Interviewer: The target is a transcriptional repressor from Clostridia, possibly just one domain of it: MWSSEDMIQELRNRGKRITKQRKIMVDVIAAKRTGDFKEIYYEISKKDPAIGQATVYRMLLTLEEIGAIQRIQGYVVNDNYSCISA

The starting nanobody, numbered sequentially like the target, is: QVQLQESGGGLVQSGGSLRLSCAASRNILDFVAIGWYRQAPGNQRELVASIFSDGSTLYVDSVKGRFTISRDIAENTVYLQMNSLNPEDTAVYYCKGFLVLRPGSYDYWGKGTQVTVSS

Predicted structure:
Amino acid sequence: MWSSEDMIQELRNRGKRITKQRKIMVDVIAAKRTGDFKEIYYEISKKDPAIGQATVYRMLLTLEEIGAIQRIQGYVVNDNYSCISA
Amino acid sequence: QVQLQESGGGLVQSGGSLRLSCAASRNILDFVAIGWYRQAPGNQRELVASIFSDGSTLYVDSVKGRFTISRDIAENTVYLQMNSLNPEDTAVYYCKGFLVLRPGSYDYWGKGTQVTVSS
Repeated sequence: MWSSEDMIQELRNRGKRITKQRKIMVDVIAAKRTGDFKEIYYEISKKDPAIGQATVYRMLLTLEEIGAIQRIQGYVVNDNYSCISA
Repeated sequence: QVQLQESGGGLVQSGGSLRLSCAASRNILDFVAIGWYRQAPGNQRELVASIFSDGSTLYVDSVKGRFTISRDIAENTVYLQMNSLNPEDTAVYYCKGFLVLRPGSYDYWGKGTQVTVSS
């Protein structure tokens, strides 16, 4: 099961700098395990109002590309910890 | 109603270039993101590149350095410049827009344009 730390470690492995905003987004996404975009955006914006919708959506696309989430009308965090090929 | 229409596909030799266009029926800045996806026969549809409302971009590794996503806000159009094409780029290319509206958030897909790269 992908934890917040697993997501952060894989982002680092792919050369992404882990900013405060990226950590906030990953922590919210992992904690909710599932949700639609508006729910996730609302929770993230409560923690940091400077994080815009484009920034949140980019994170979702990035996490989907590494295999941490699936996008089927919203998202679900995968139960099996396995990275899609690098 | 939201509509996206792709154009610019075709047949090109390996090493060649194509420019795809995605014309939107509304202001492209209303979308959180507009992106290009592709699907080769027997494969799942995959992300190629995305441009976000703030102007930032995202590319998958297989196209970095060869493809460029851009937009013309006045023309409500997103482009994909594809250079150094190889046969593995052969696919149907789809434009997708992600839009947040009051009842929910939605993906809108174009009908696709075929890109064929001959060896």

Designer: All structures and outcomes here are computed predictions, not experimental measurements.

Interviewer: What happens with S56N and D107E together?

Designer: The variant ranks better, and both mutations are carried forward. In CDR2, S56 hydrogen-bonds to the target's R58, whereas N56 rests against it. In CDR3, the longer E107 keeps the salt bridge to the target's R71. The binder's V32 and V100 also gain contact with the target's A54 and Q53, respectively. Neither mutation can be credited alone.

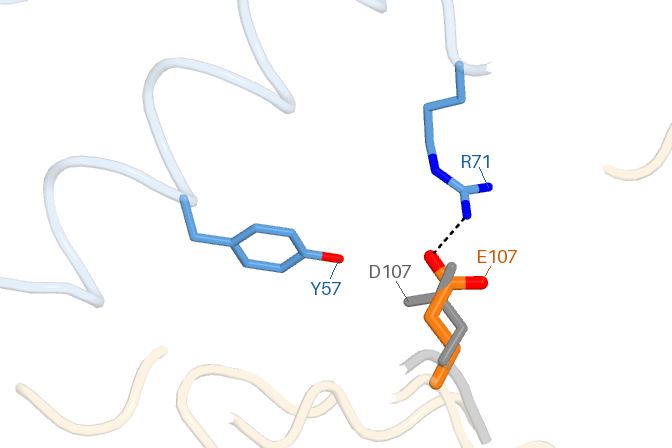
D107E beside the target's Y57 and R71, with the old side chain gray, the new one orange and target residues blue. Only one of the repeated predictions is pictured each time, with dashes for its possible hydrogen bonds; the text goes by what most predictions agree on, which may be fewer bonds.

Interviewer: And A33Y with D54S?

Designer: That pair ranks far worse, with no reliable binding pose predicted. A33, in CDR1, sits against the target's Y57, where tyrosine may not fit. D54, in CDR2, forms a salt bridge with the target's R58, which serine cannot do. Either could be responsible.

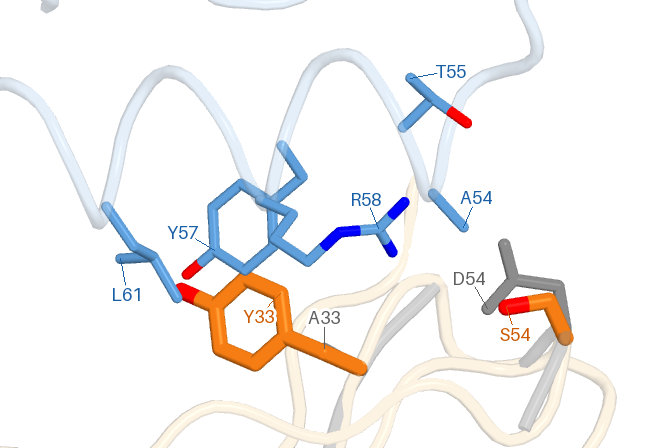
A33Y and D54S laid onto the earlier pose, near the target's A54, Y57 and R58.

Interviewer: How does V100W in CDR3 fare?

Designer: It is expected to hurt. Valine touches the target's F37 and Q53, and tryptophan reaches K38 and Y41 as well. However, the binder's L101 and R102 lose their backbone hydrogen bonds to K38, and its V32 leaves the target's A54. The large ring seems to gain contact at its neighbours' expense.

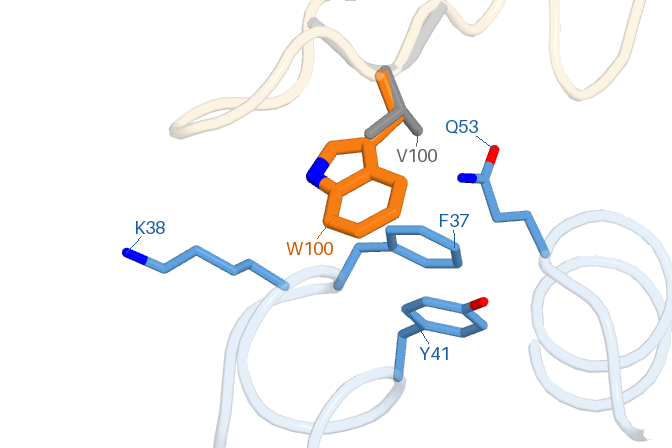
V100W among the target's F37, K38, Y41 and Q53.

Interviewer: What about P103L, in the same loop?

Designer: This ranks better and joins the best design so far. Both proline and leucine only graze the target's K38, so the contacts don't explain the gain. Removing proline's backbone constraint may let the loop settle more comfortably.

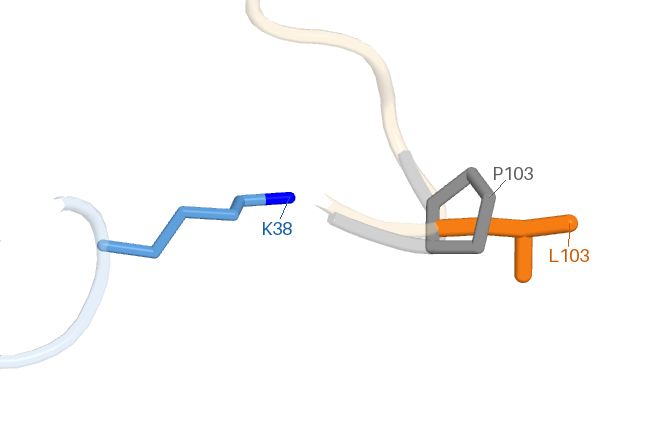
P103L near the target's K38.

Interviewer: Suppose the mutation is A33K?

Designer: It ranks far worse, and the complex can no longer be modelled with confidence. A long, charged lysine probably cannot fit where alanine's methyl group meets the target's Y57.

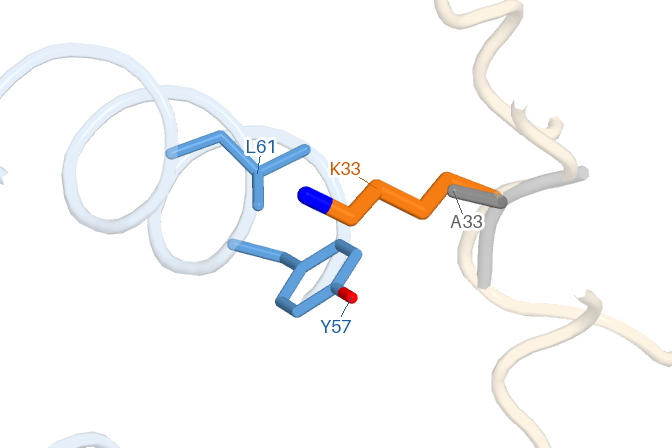
A33K laid onto the earlier pose, by the target's Y57 and L61.

Interviewer: And A33G?

Designer: Glycine is expected to help, so it is kept. It makes only faint contact with the target's Y57, less than alanine does. Given the tyrosine and lysine variants, I infer that room matters more here than contact.

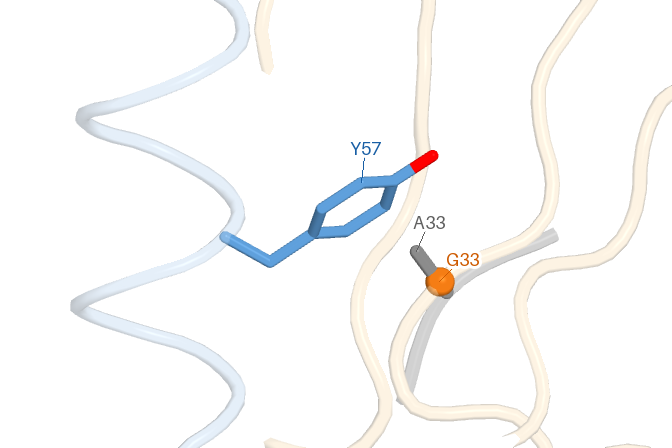
A33G next to the target's Y57.

Interviewer: What does S53I do in CDR2?

Designer: The variant ranks far worse than the best design so far. Isoleucine, like serine, just brushes the target's A54, but the binder's neighbouring D54 loses its contact with that alanine. A branched, hydrophobic side chain may distort the loop, though the contacts say little about so large a drop.

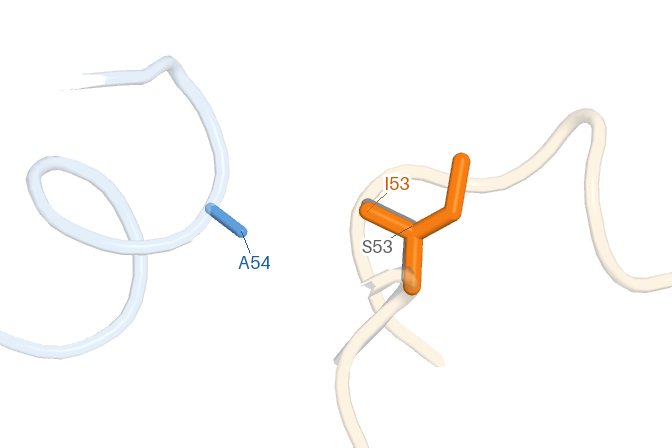
S53I near the target's A54.

Interviewer: How about V100A?

Designer: That ranks worse. Valine now lies against the target's F37, K38 and Q53, while alanine reaches only F37. The binder's R102 also loses its backbone hydrogen bond to K38. With both tryptophan and alanine behind valine, this site appears to prefer a medium size.

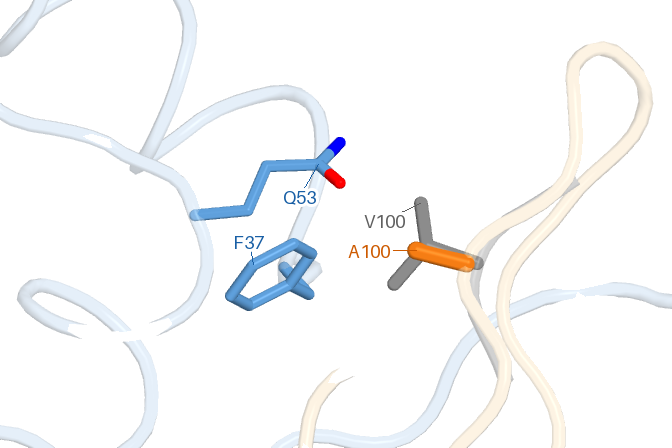
V100A by the target's F37 and Q53, with the old binder laid onto the new pose.

Interviewer: What comes of F98W in CDR3?

Designer: It is expected to hurt badly. Both rings lie against the target's F37 and Y57, so the contacts offer no explanation. Perhaps the larger indole fits those aromatic partners awkwardly.

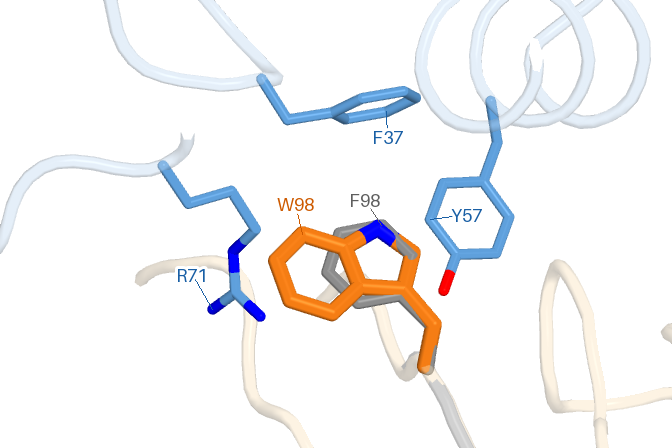
F98W by the target's F37, Y57 and R71, with the old binder laid onto the new pose.

Interviewer: And F98I?

Designer: Isoleucine also ranks far worse. It keeps the target's Y57 but loses F37, and the nanobody shifts. The binder's V32 trades the target's A54 for F37, and its V100 leaves Q53. New contacts from the binder's Y37 and L47, to the target's E64 and L61 respectively, don't compensate. Phenylalanine's particular size and flat shape seem to matter.

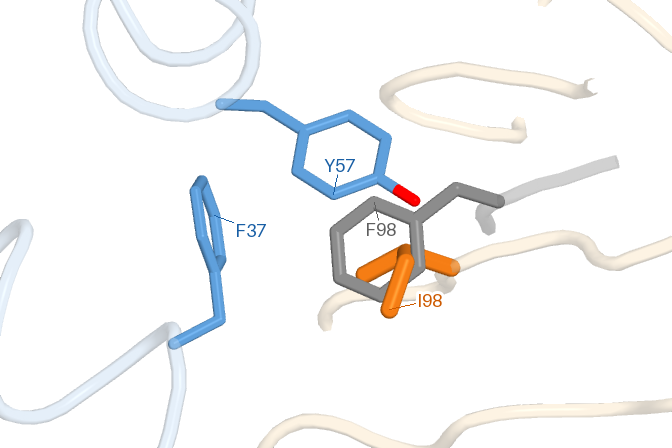
F98I beside the target's F37 and Y57.

Interviewer: What if K96N and G104H are combined in CDR3?

Designer: Together they rank worse. Asparagine removes a positive charge near the target's R71, but also gives up lysine's hydrogen bond to Y57. G104 skims the target's K38, while histidine finds no lasting contact. The binder's Y37 gains a hydrogen bond to R71, yet its V100 and L101 lose hold of K38. Any relief from charge repulsion appears outweighed, though the mutations' effects can't be separated.

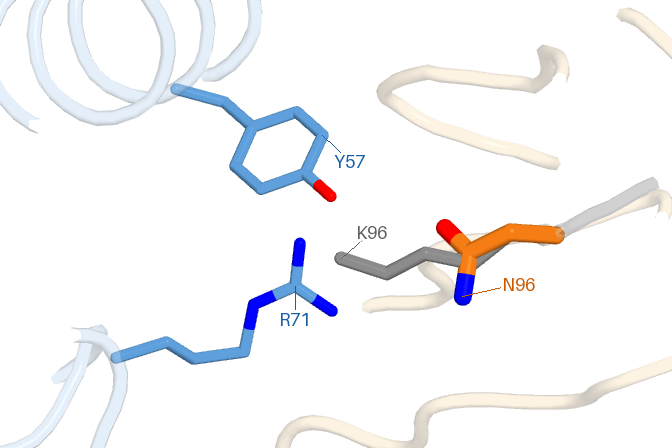
K96N near the target's Y57 and R71.

Interviewer: How does F52W in CDR2 compare?

Designer: It ranks far worse and yields no trustworthy pose. F52 nestles against the target's Y57, R58 and L61, all on a helix. Tryptophan is plausibly too large for that spot.

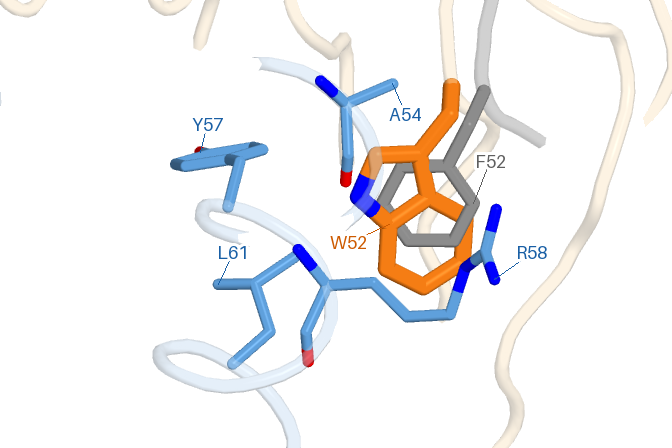
F52W by the target's A54, Y57, R58 and L61.

Interviewer: And D54E with L101G?

Designer: The combination is expected to hurt. Glutamate preserves the salt bridge to the target's R58 but loses aspartate's contact with A54. G101 retains the hydrogen bond to the target's K38, which needs only backbone. The longer acid or a floppier CDR3 could be the cause.

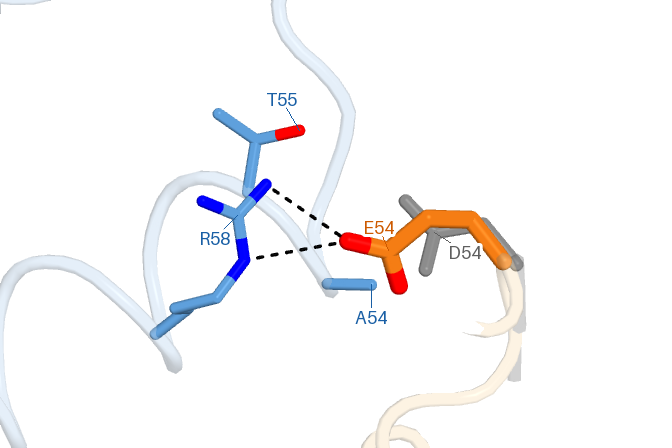
D54E near the target's A54, T55 and R58.

Interviewer: What about S50R with E107D?

Designer: That variant ranks far worse. In CDR2, arginine presses on the target's L61, which serine hardly reaches, and the pose moves. The binder's L58 loses L61, its V60 loses the target's E65, and its K96 loses the hydrogen bond to Y57. D107 still pairs with the target's R71, as in the starting design, so I suspect arginine's bulk, although it isn't isolated.

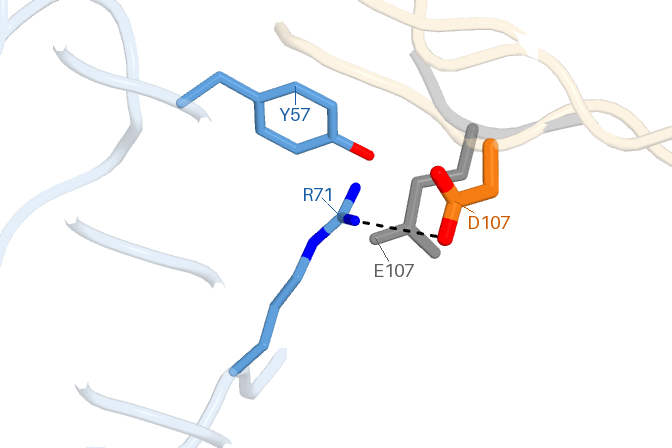
E107D beside the target's Y57 and R71.

Interviewer: How do F52V and N56Q fare together?

Designer: They rank far worse, with no dependable placement on the target. Valine removes the ring that meets the target's Y57, R58 and L61, while glutamine lengthens a side chain lying against R58. Losing the ring is a plausible cause, but either could contribute.

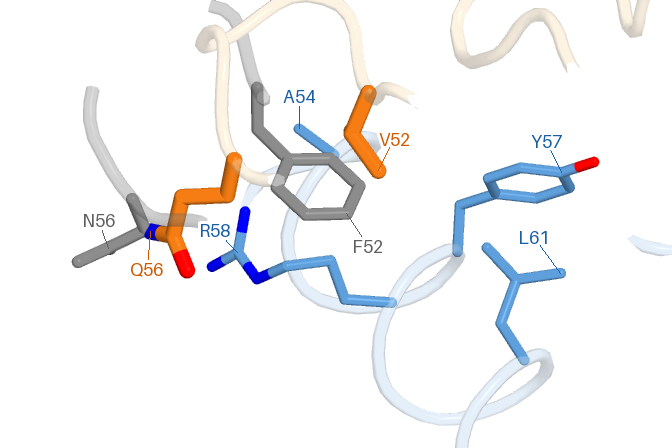
F52V and N56Q by the target's A54, Y57, R58 and L61.

Interviewer: And D54F with R102W?

Designer: These are expected to hurt greatly, and the pose again becomes uncertain. Phenylalanine cannot replace D54's salt bridge to the target's R58. R102 bonds to the target's K38 through its backbone, which tryptophan could in principle do too. That points toward the lost acid without proving it.

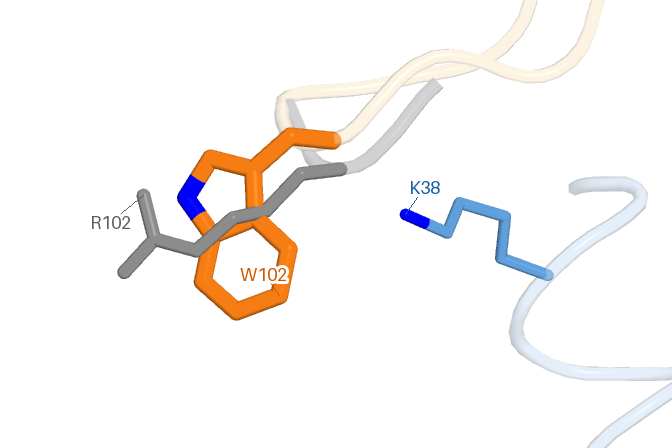
R102W laid onto the earlier pose, near the target's K38.

Interviewer: What does S105G do in CDR3?

Designer: It ranks far worse. Serine lightly touches the target's F37 and K38, whereas glycine makes a backbone hydrogen bond to Q53 in a shifted pose. The binder's V32, D54 and N56 lose their packing against the target's Q53, A54 and R58, respectively. As with F98I, the binder's Y37 and L47 pick up the target's E64 and L61. Serine may help hold the loop's shape.

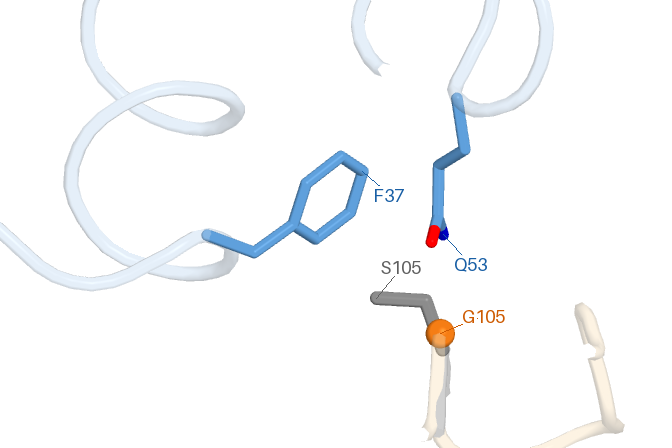
S105G by the target's F37 and Q53, with the old binder laid onto the new pose.

Interviewer: Which design comes out best overall?

Designer: The one carrying A33G, S56N, P103L and D107E. It ranks far better than the start, with a moderately confident predicted interface: QVQLQESGGGLVQSGGSLRLSCAASRNILDFVGIGWYRQAPGNQRELVASIFSDGNTLYVDSVKGRFTISRDIAENTVYLQMNSLNPEDTAVYYCKGFLVLRLGSYEYWGKGTQVTVSS

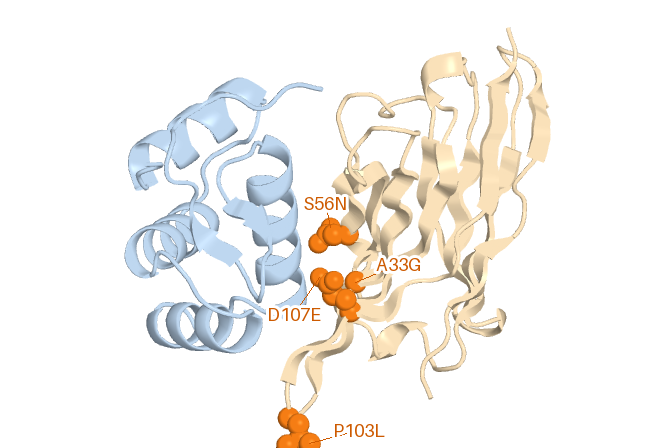
The final complex, target pale blue and binder pale orange, with side chains that differ from the start as orange spheres.

Interviewer: So what does this target want from a binder?

Designer: The predictions favor closely fitting nonpolar side chains around the target's Y57: phenylalanine at binder position 52, also meeting R58 and L61, and at 98, also meeting F37. Valine suits position 100, against F37, K38 and Q53. The binder's V32, L58 and V60 extend the contact.

Around that core, the favored design has acids at 54 and 107 facing the target's R58 and R71, N56 against R58, and K96 hydrogen-bonded to Y57. The backbone at 101 and 102 holds the target's K38, and leucine is preferred to proline at 103.

The predictions favor glycine at 33 and keeping serine at 53, 105 and probably 50. They argue against bulk at 33, tryptophan at 52, 98 or 100, shrinking 98 or 100, and new contacts that displace existing ones.